Variants of an antibody Fv against a LexA repressor DNA-binding domain-containing protein

The target was a LexA repressor DNA-binding domain-containing protein from the Brucella/Ochrobactrum group.

Target sequence: MNTLTPKQKEALDFIKGYIAANGYGPSYDEIRVGLGFSSRTSGHRLVHSLVKRGAIEKPAGLARCYSFPKGRAA

Starting Fv, with the heavy (H:) and light (L:) chains each numbered sequentially: VH: QVQLVQSGAEVKKPGASVKVSCKASGYTFTDGDMHWVRQAPGQGLEWMGRINLEDGEAKYAPRLQDRVTMTRDTSTSTVYMELSSLRSEDTAVYYCARFITEYRSRGAGSDYWGQGTTVTVSS VL: DVVMTQSPLSLPVTLGQPASISCKSSQSLLFANLLDFLNWFQQRPGQSPRRLIYKASIRDSGVPDRFSGSGSGTDFTLKISRVEAEDVGVYYCMQSLEDPHTFGQGTRLEIK

Predicted structure:
Amino acid sequence: MNTLTPKQKEALDFIKGYIAANGYGPSYDEIRVGLGFSSRTSGHRLVHSLVKRGAIEKPAGLARCYSFPKGRAA
Amino acid sequence: QVQLVQSGAEVKKPGASVKVSCKASGYTFTDGDMHWVRQAPGQGLEWMGRINLEDGEAKYAPRLQDRVTMTRDTSTSTVYMELSSLRSEDTAVYYCARFITEYRSRGAGSDYWGQGTTVTVSS
Amino acid sequence: DVVMTQSPLSLPVTLGQPASISCKSSQSLLFANLLDFLNWFQQRPGQSPRRLIYKASIRDSGVPDRFSGSGSGTDFTLKISRVEAEDVGVYYCMQSLEDPHTFGQGTRLEIK
């Protein structure tokens, strides 16, 4: 995993903070709202980009499940 | 350096339309939303709406949604706000604005505002 | 629409003294038990607005540390620890959790 864009880093920080506060991960719509974006697809695009960059792992079809490289649990 | 430069002042008759432009420079245009905020003389700030710069999806304040249209042109890095069926109460300074959250350890975001466009609606 | 109510609406302050502005929202701005979507703006005479604080307590880049934001849920406060001449202007809170985004009425800060 290399340098994230500012938007990608905010998304990652939000996901981590959400899990710390709630005990489970956010939905895509909660990511969109948490980042303040108007577009309904923003959460999905951001999670996809984080997976592609190696910053998170997201099991297909498992809502609210995230893991982090090097053994960090979501 | 991020700059938002708006089109010049407008004088309009009631019932006309106005289209204000906001040209962005100094950053990737397609990230996030552009907001429009207006301020009538001696009054506070009123949020008009926002447009997503990546896909063009807009959200409008319900009071204005029948009369306002926001569009963007990615080739010129320009956002437009058009307000139709103008009334004297639409006399205001109109601002475009962009809000950015900084995600680095510096812990600070930024905002950028156009210089404002005065629209005067008079008989 | 979320109604934002500021107090006081007029705030005369002596140079060098602290100032405090209250903002109350008609519904909670706390999202996900984590983030308050409350912003503070400053508008100096004749200028465009400038954001001072976002997420209730985070200062924007270049904002002096004499400005601080606090509060959560429905009750928020902007504080200026020592007012300077350049702080004259109108201050607005704004919620950004729900569309339409909505501003408070504004608080006019003046040096007495």

All structures and binding effects here were computed rather than measured, and they may be mistaken.

H:Y103R on the target: probable improvement. In CDR-H3, the tyrosine had rested against target E10, whereas the arginine only grazed target P6. The new contacts came from its neighbour H:E102, which settled against target P6 and K7 and formed a salt bridge with that lysine. The benefit therefore seemed to come indirectly, from a shift in the loop. This variant became the best design so far.

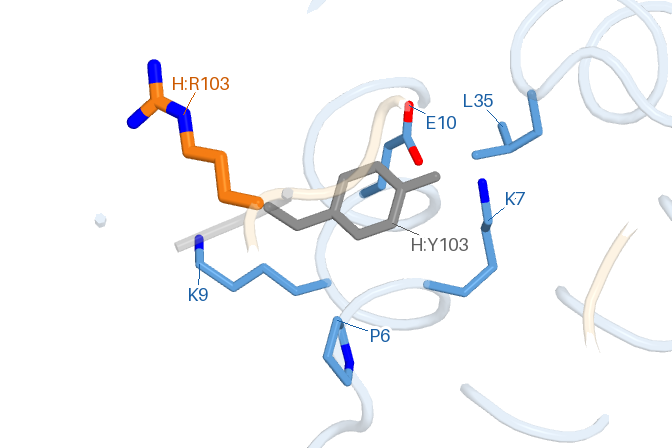
H:Y103R beside target P6, K7, K9, E10 and L35, with the old side chain in gray, the new one in orange and target residues in blue. These views use one predicted model apiece and draw its polar contacts as dashes; the description keeps to bonds found in a majority of the models.

With H:E102G, binding was expected to fall far below that of the best design so far. The glutamate had lain against target P6, K7 and E10, pairing with the charge of K7 and making a backbone hydrogen bond to E10. The glycine variant could not be placed reliably on the target. Removing the side chain and freeing the backbone probably cost more than was gained by relieving the like charges of H:E102 and target E10. The swap was dropped.

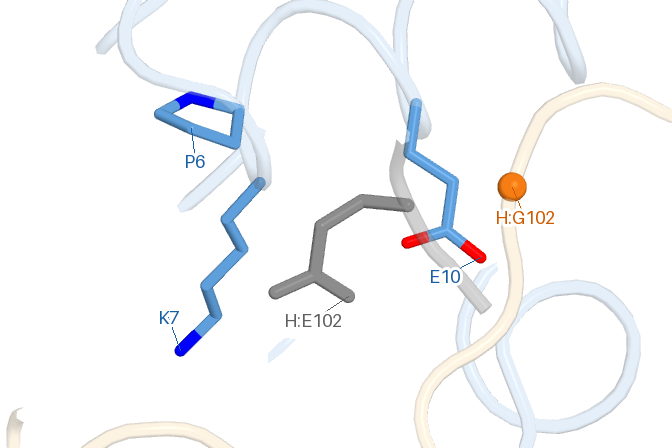
H:E102G, shown with target P6, K7 and E10.

The predicted binding call for H:I51S/H:N52D was a gain. Both swaps lay in CDR-H2, where H:51 made only glancing contact with target S38 before and after. H:D52 kept the asparagine's contact with target S39 and added a salt bridge to target R45. Nearby, H:K59 traded one like-charged neighbour, target R40, for another, target R32. Adding a complementary charge with little change in shape was the likeliest explanation, although neither swap was tested alone. Both were carried forward.

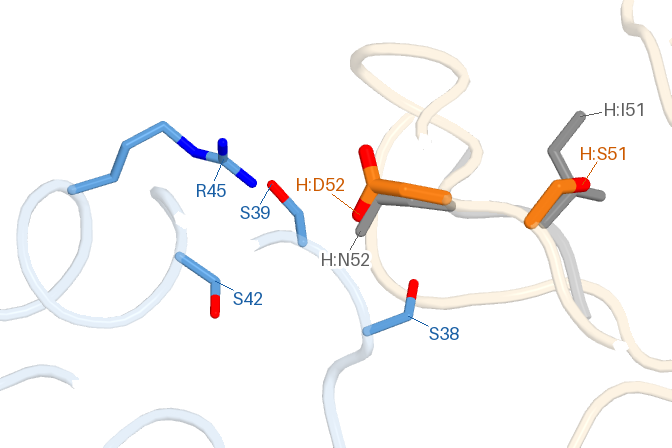
H:I51S/H:N52D near target S38, S39, S42 and R45.

When the binder carried H:G32D, its affinity was predicted to fall. The CDR-H1 glycine had just reached target F37, while the aspartate formed a salt bridge with target K7, and H:K59 no longer sat close to target R32. These changes looked favorable, so the contacts did not explain the loss. H:G32 stayed in place.

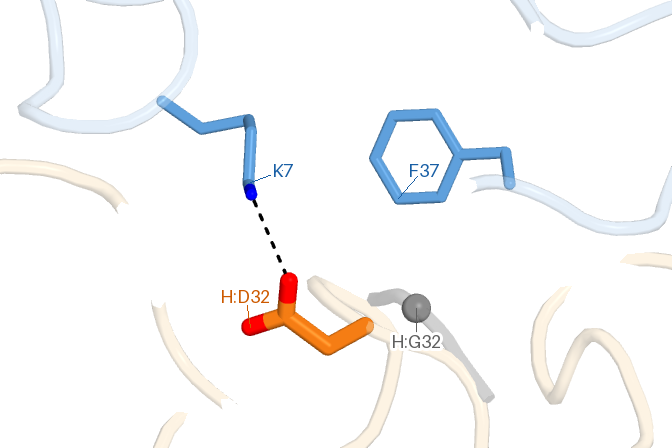
H:G32D with target K7 and F37.

Modelled affinity after H:D33Y stood far below that of the best design so far. This CDR-H1 aspartate had sat against target S38 and hydrogen-bonded to both its backbone and its side chain. With tyrosine there, no dependable binding arrangement emerged. A bulky aromatic ring presumably could not reproduce the short, directed bonds of the carboxylate, and the variant was set aside.

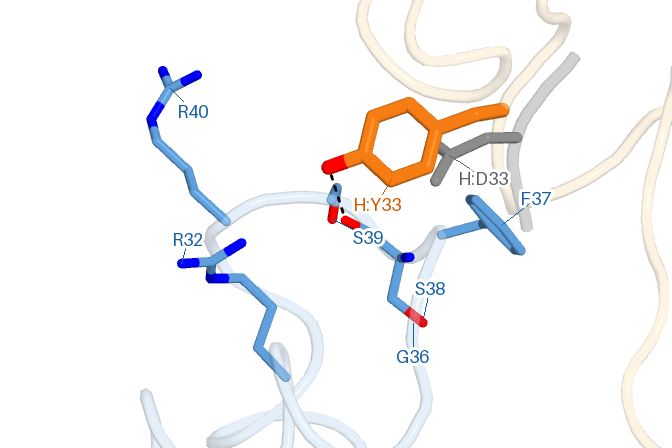
H:D33Y beside target R32 and the loop from G36 to R40.

H:E102G/H:R103Y on the target: probable impairment. Glycine gave up the glutamate's contacts with target P6 and K7 and kept only a faint touch on target E10. The tyrosine lay against target D13, where the arginine had merely brushed target P6, and H:R104 also lost its contact with P6. The new aromatic contact apparently did not repay what CDR-H3 had surrendered. The pair was not kept.

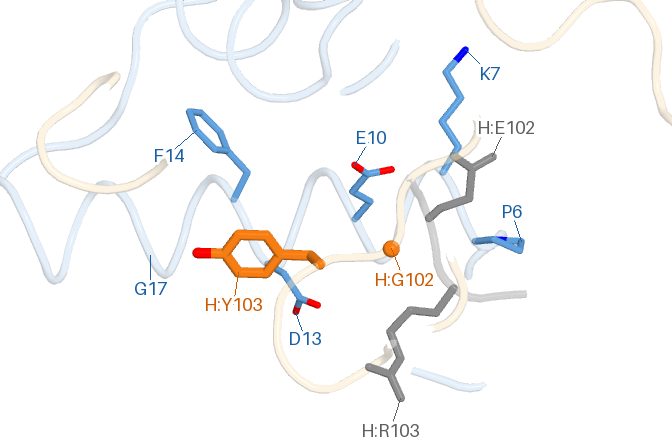
H:E102G/H:R103Y among target P6, K7, E10, D13, F14 and G17.

With H:R103Y alone, binding was expected to decrease sharply relative to the best design so far. The tyrosine again reached target D13, but H:E102, though still present, came away from target P6 and K7 and lost its backbone hydrogen bond to target E10. Together with the first variant, this suggested that tyrosine at H:103 favored a loop position that left H:E102 poorly placed. The arginine was retained.

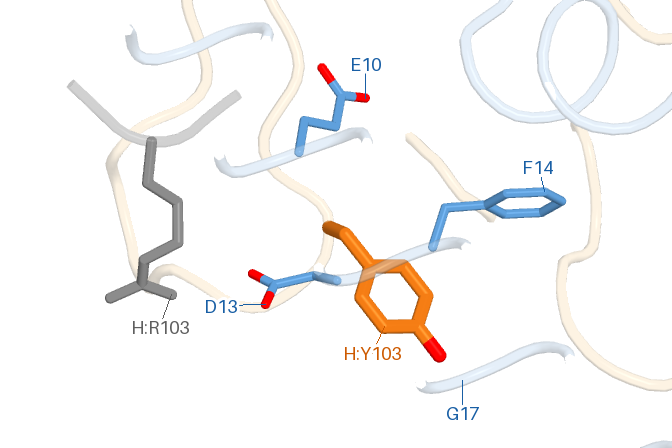
H:R103Y near target E10, D13, F14 and G17, with the previous binder superimposed on the new pose.

For L:L35F, the computed binding call was essentially no change. The CDR-L1 leucine had touched target F14, and phenylalanine kept that contact while extending to target G34. L:L34 also picked up target Y18 and A21, and L:F37 picked up target V33. This largely hydrophobic patch seemed to have room for a larger side chain, but the extra contact brought no clear benefit, so the leucine stayed.

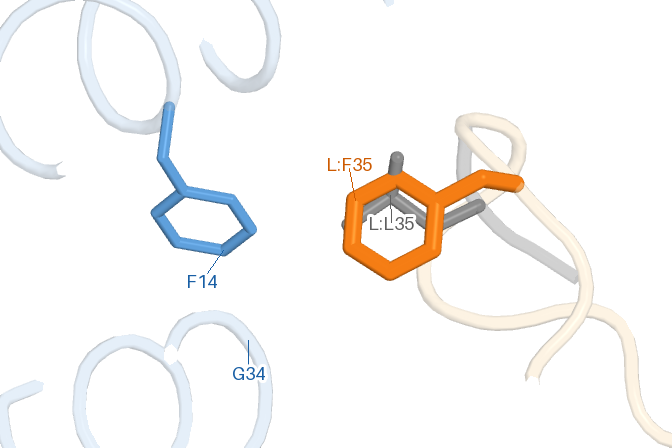
L:L35F with target F14 and G34.

When the binder carried H:G32P/H:R50Y/L:F31K, its affinity was predicted to drop steeply. H:G32 had been at the fringe of target F37, H:R50 had hydrogen-bonded to the backbone of target G36 and leaned on S38, and L:F31 had covered target F14, E30, V33 and G34. The variant had no trustworthy placement. Proline could have strained CDR-H1, tyrosine could have broken the backbone bond, and lysine was a poor chemical match for a mostly nonpolar surface. Their effects could not be separated, and none was kept.

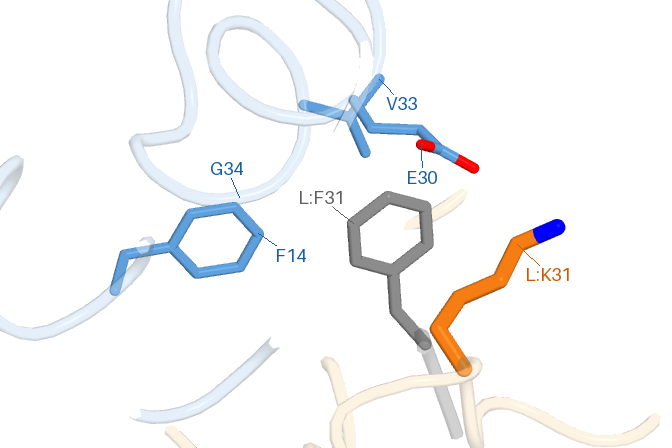
L:F31K by target F14, E30, V33 and G34, with the variant overlaid on the earlier design's pose.

Predicted affinity after H:G32D/H:R103Y stood far below that of the best design so far. H:D32 formed a salt bridge with target K7, and H:Y103 spread across target D13, F14 and G17. CDR-H2 added hydrogen bonds to target S38 and S39. However, H:D33 fitted less closely against target S38, and H:E102 again left target P6 and K7. The result was consistent with a conflict between H:E102 and H:Y103 that the added contacts could not offset. The variant was discarded.

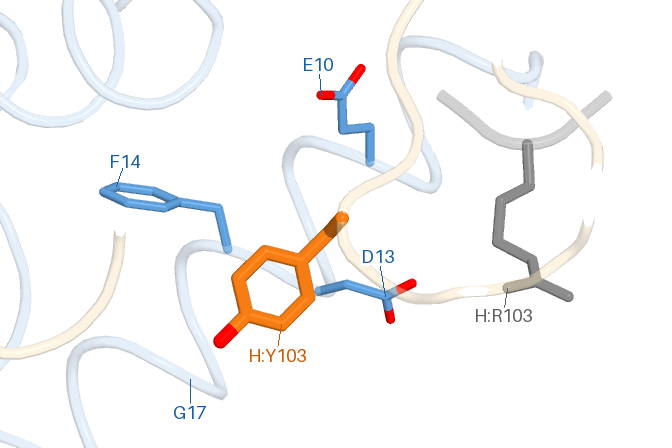
H:R103Y with target E10, D13, F14 and G17, the previous binder being laid over the new pose.

H:R103T/L:N33W on the target: probable impairment, and a large one. H:R103 had made only marginal contact with target P6, while L:N33 in CDR-L1 had hydrogen-bonded to target N22. The modelled complex was too uncertain for new contacts to be read. Tryptophan may have been too large for that small polar site, or threonine may have altered the path of CDR-H3. Neither swap was carried forward.

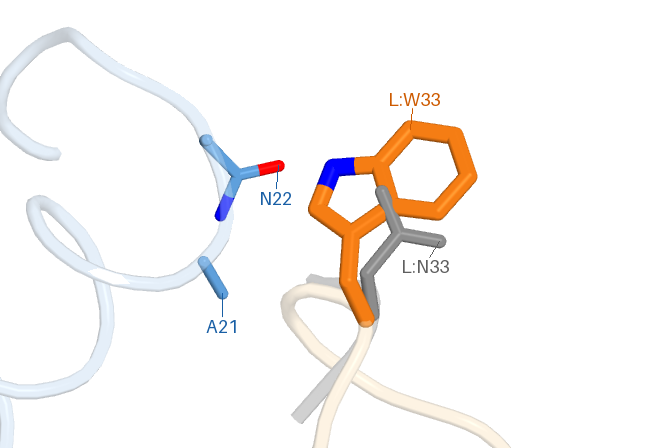
L:N33W near target A21 and N22, with the variant superimposed on the earlier design's pose.

Once H:E102G was tried again, now alongside H:S51 and H:D52, binding was expected to decrease greatly. This time the complex could be modelled, and the glycine only skimmed target P6 and E10, without the glutamate's close fit or its backbone hydrogen bond. H:R104 lost target P6 as well. A new hydrogen bond from H:T101 to target K7 and a contact between L:L35 and target G34 evidently did not compensate. With arginine at H:103, the loop appeared to depend on H:E102, which was kept.

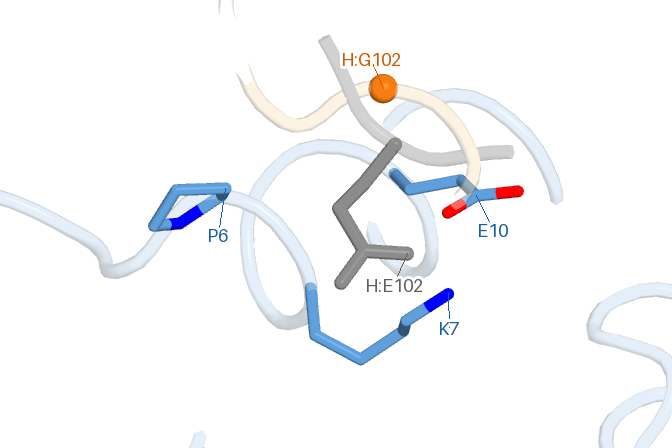
H:E102G next to target P6, K7 and E10.

The predicted binding call for H:D33N/H:R104L was a heavy loss. H:D33 had supplied hydrogen bonds to target S38, and H:R104 had rested on target P6. No reliable pose was found for the variant. Asparagine resembles aspartate in size, but it lacks the charge and replaces an acceptor oxygen with a donor group. A need for the carboxylate would also fit the H:D33Y result, although the leucine could have been responsible here. Both swaps were dropped.

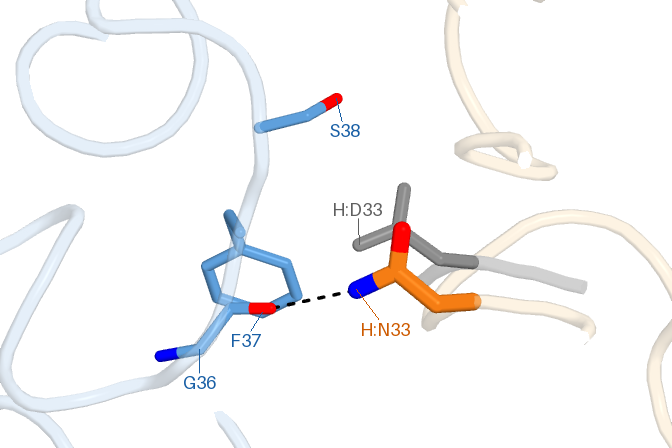
H:D33N beside target G36, F37 and S38.

When the binder carried H:G32D/H:E102G/H:R103Y, its affinity was predicted to rise. H:D32, like the glycine before it, hardly touched target F37, but CDR-H3 sat quite differently. H:G102 left target P6, K7 and E10 for the edge of target G34, L35 and G36. H:Y103 lay on target D13 and F14 and made a backbone-to-backbone hydrogen bond with target G34. Elsewhere, H:D31 and H:D52 gained backbone hydrogen bonds to target K7 and S38 respectively, and H:K59 came against S38. H:T101 lost its bond to target E10, H:R104 left target P6, and L:L35 left target F14.

Each of these swaps had lowered predicted binding alone, as had both pairs tried, so the gain belonged to the combination. Glycine plausibly let the loop bend so that the tyrosine's ring and backbone could engage together. H:D32 was needed too, since the variant without it had fared worse, but its own contacts did not show why. The triple variant became the best design so far.

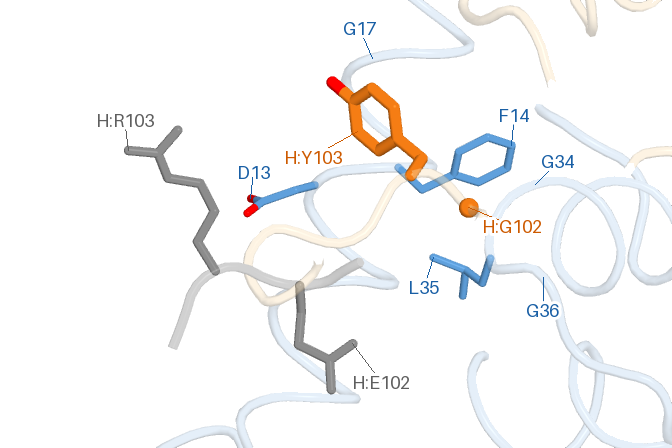
H:E102G/H:R103Y among target D13, F14, G17, G34, L35 and G36, with the previous binder overlaid on the new pose.

Computed affinity after H:G102D/H:Y103F stood far below that of the best design so far. Phenylalanine still lay on target D13 and F14, but the backbone bond to target G34 was gone, and H:D102 sat at the margin of target E10. H:R104 lost its contact and salt bridge with E10, and H:D31 lost its backbone bond to target K7. In exchange, H:D32 paired with K7 and L:L35 returned to target F14. An aspartate probably restricted the loop and brought unwelcome negative charge toward target E10, though a role for the missing tyrosine hydroxyl could not be excluded. The pair was rejected.

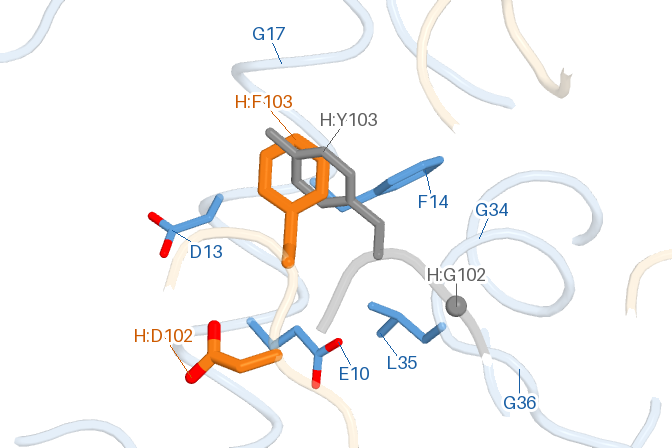
H:G102D/H:Y103F with target E10, D13, F14, G17 and G34 to G36.

H:R50H/H:D52L on the target: probable severe impairment. Histidine stayed against target S38 and removed the like-charge approach to target R32, but it lacked the arginine's hydrogen bond to the backbone of target G36. Leucine kept the backbone bond to target S38 and the contact with S39, adding target F37 while giving up the salt bridge to target R45. H:D33 also reached F37, and H:E57 gained a backbone bond to S38. The lost polar interactions appeared to matter more than these additions, though the cost could not be assigned to either swap. Neither was kept.

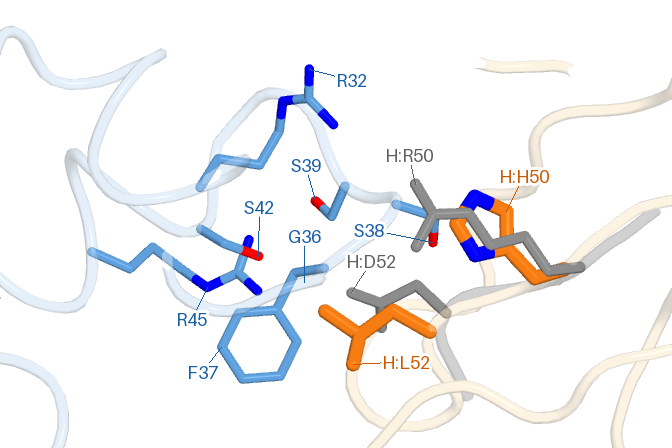
H:R50H/H:D52L near target R32, G36, F37, S38, S39 and R45.

The best design overall carried H:G32D/H:I51S/H:N52D/H:E102G, with H:103 back at its starting tyrosine. It was predicted to bind far better than the starting Fv, and its interface was modelled with confidence.

Final sequence: VH: QVQLVQSGAEVKKPGASVKVSCKASGYTFTDDDMHWVRQAPGQGLEWMGRSDLEDGEAKYAPRLQDRVTMTRDTSTSTVYMELSSLRSEDTAVYYCARFITGYRSRGAGSDYWGQGTTVTVSS VL: DVVMTQSPLSLPVTLGQPASISCKSSQSLLFANLLDFLNWFQQRPGQSPRRLIYKASIRDSGVPDRFSGSGSGTDFTLKISRVEAEDVGVYYCMQSLEDPHTFGQGTRLEIK

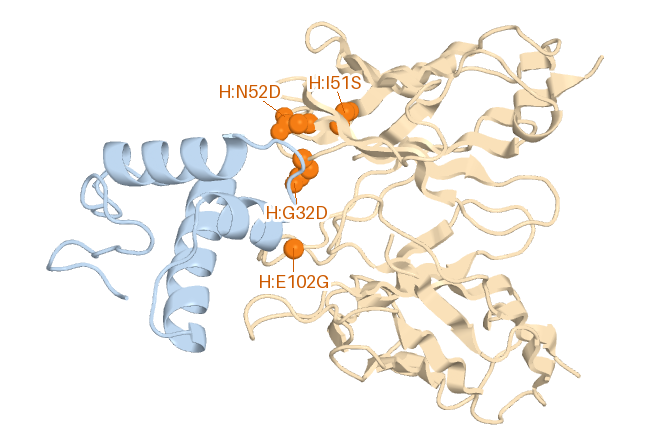
The whole final complex, with the target in pale blue, the binder in pale orange and the side chains that differ from the start as orange spheres.

Around the target loop from G36 to R40 and the nearby R45, the predictions favored a polar, mostly acidic heavy-chain surface. Aspartate at H:33 hydrogen-bonded to target S38, while H:D52, H:E54 and H:D55 paired with target R45, and H:E57 paired with target R40. The long arginine at H:50 reached the backbone of target G36. On the light chain, the favored surface was hydrophobic, with L:F31, L:L34 and L:F37 over the patch around target F14, G17, V33 and G34. The small polar L:N33 met target N22 at its edge, and leucine or phenylalanine served about equally at L:35.

In CDR-H3, the predictions favored glycine at H:102 and tyrosine at H:103, provided that CDR-H1 carried aspartate at H:32. In that arrangement the tyrosine covered target D13 and F14, while H:R104, H:S105 and H:R106 surrounded target E10 with positive charge and hydrogen bonds. The predictions argued against adopting only part of this combination and against replacing H:D33. Less certainly, because the swaps came in groups, they also disfavored replacing H:R50 or placing leucine at H:52, lysine at L:31 or tryptophan at L:33. An added contact was not enough in itself, as every variant in which H:D32 formed a salt bridge with target K7 was predicted to bind less well than the design it came from.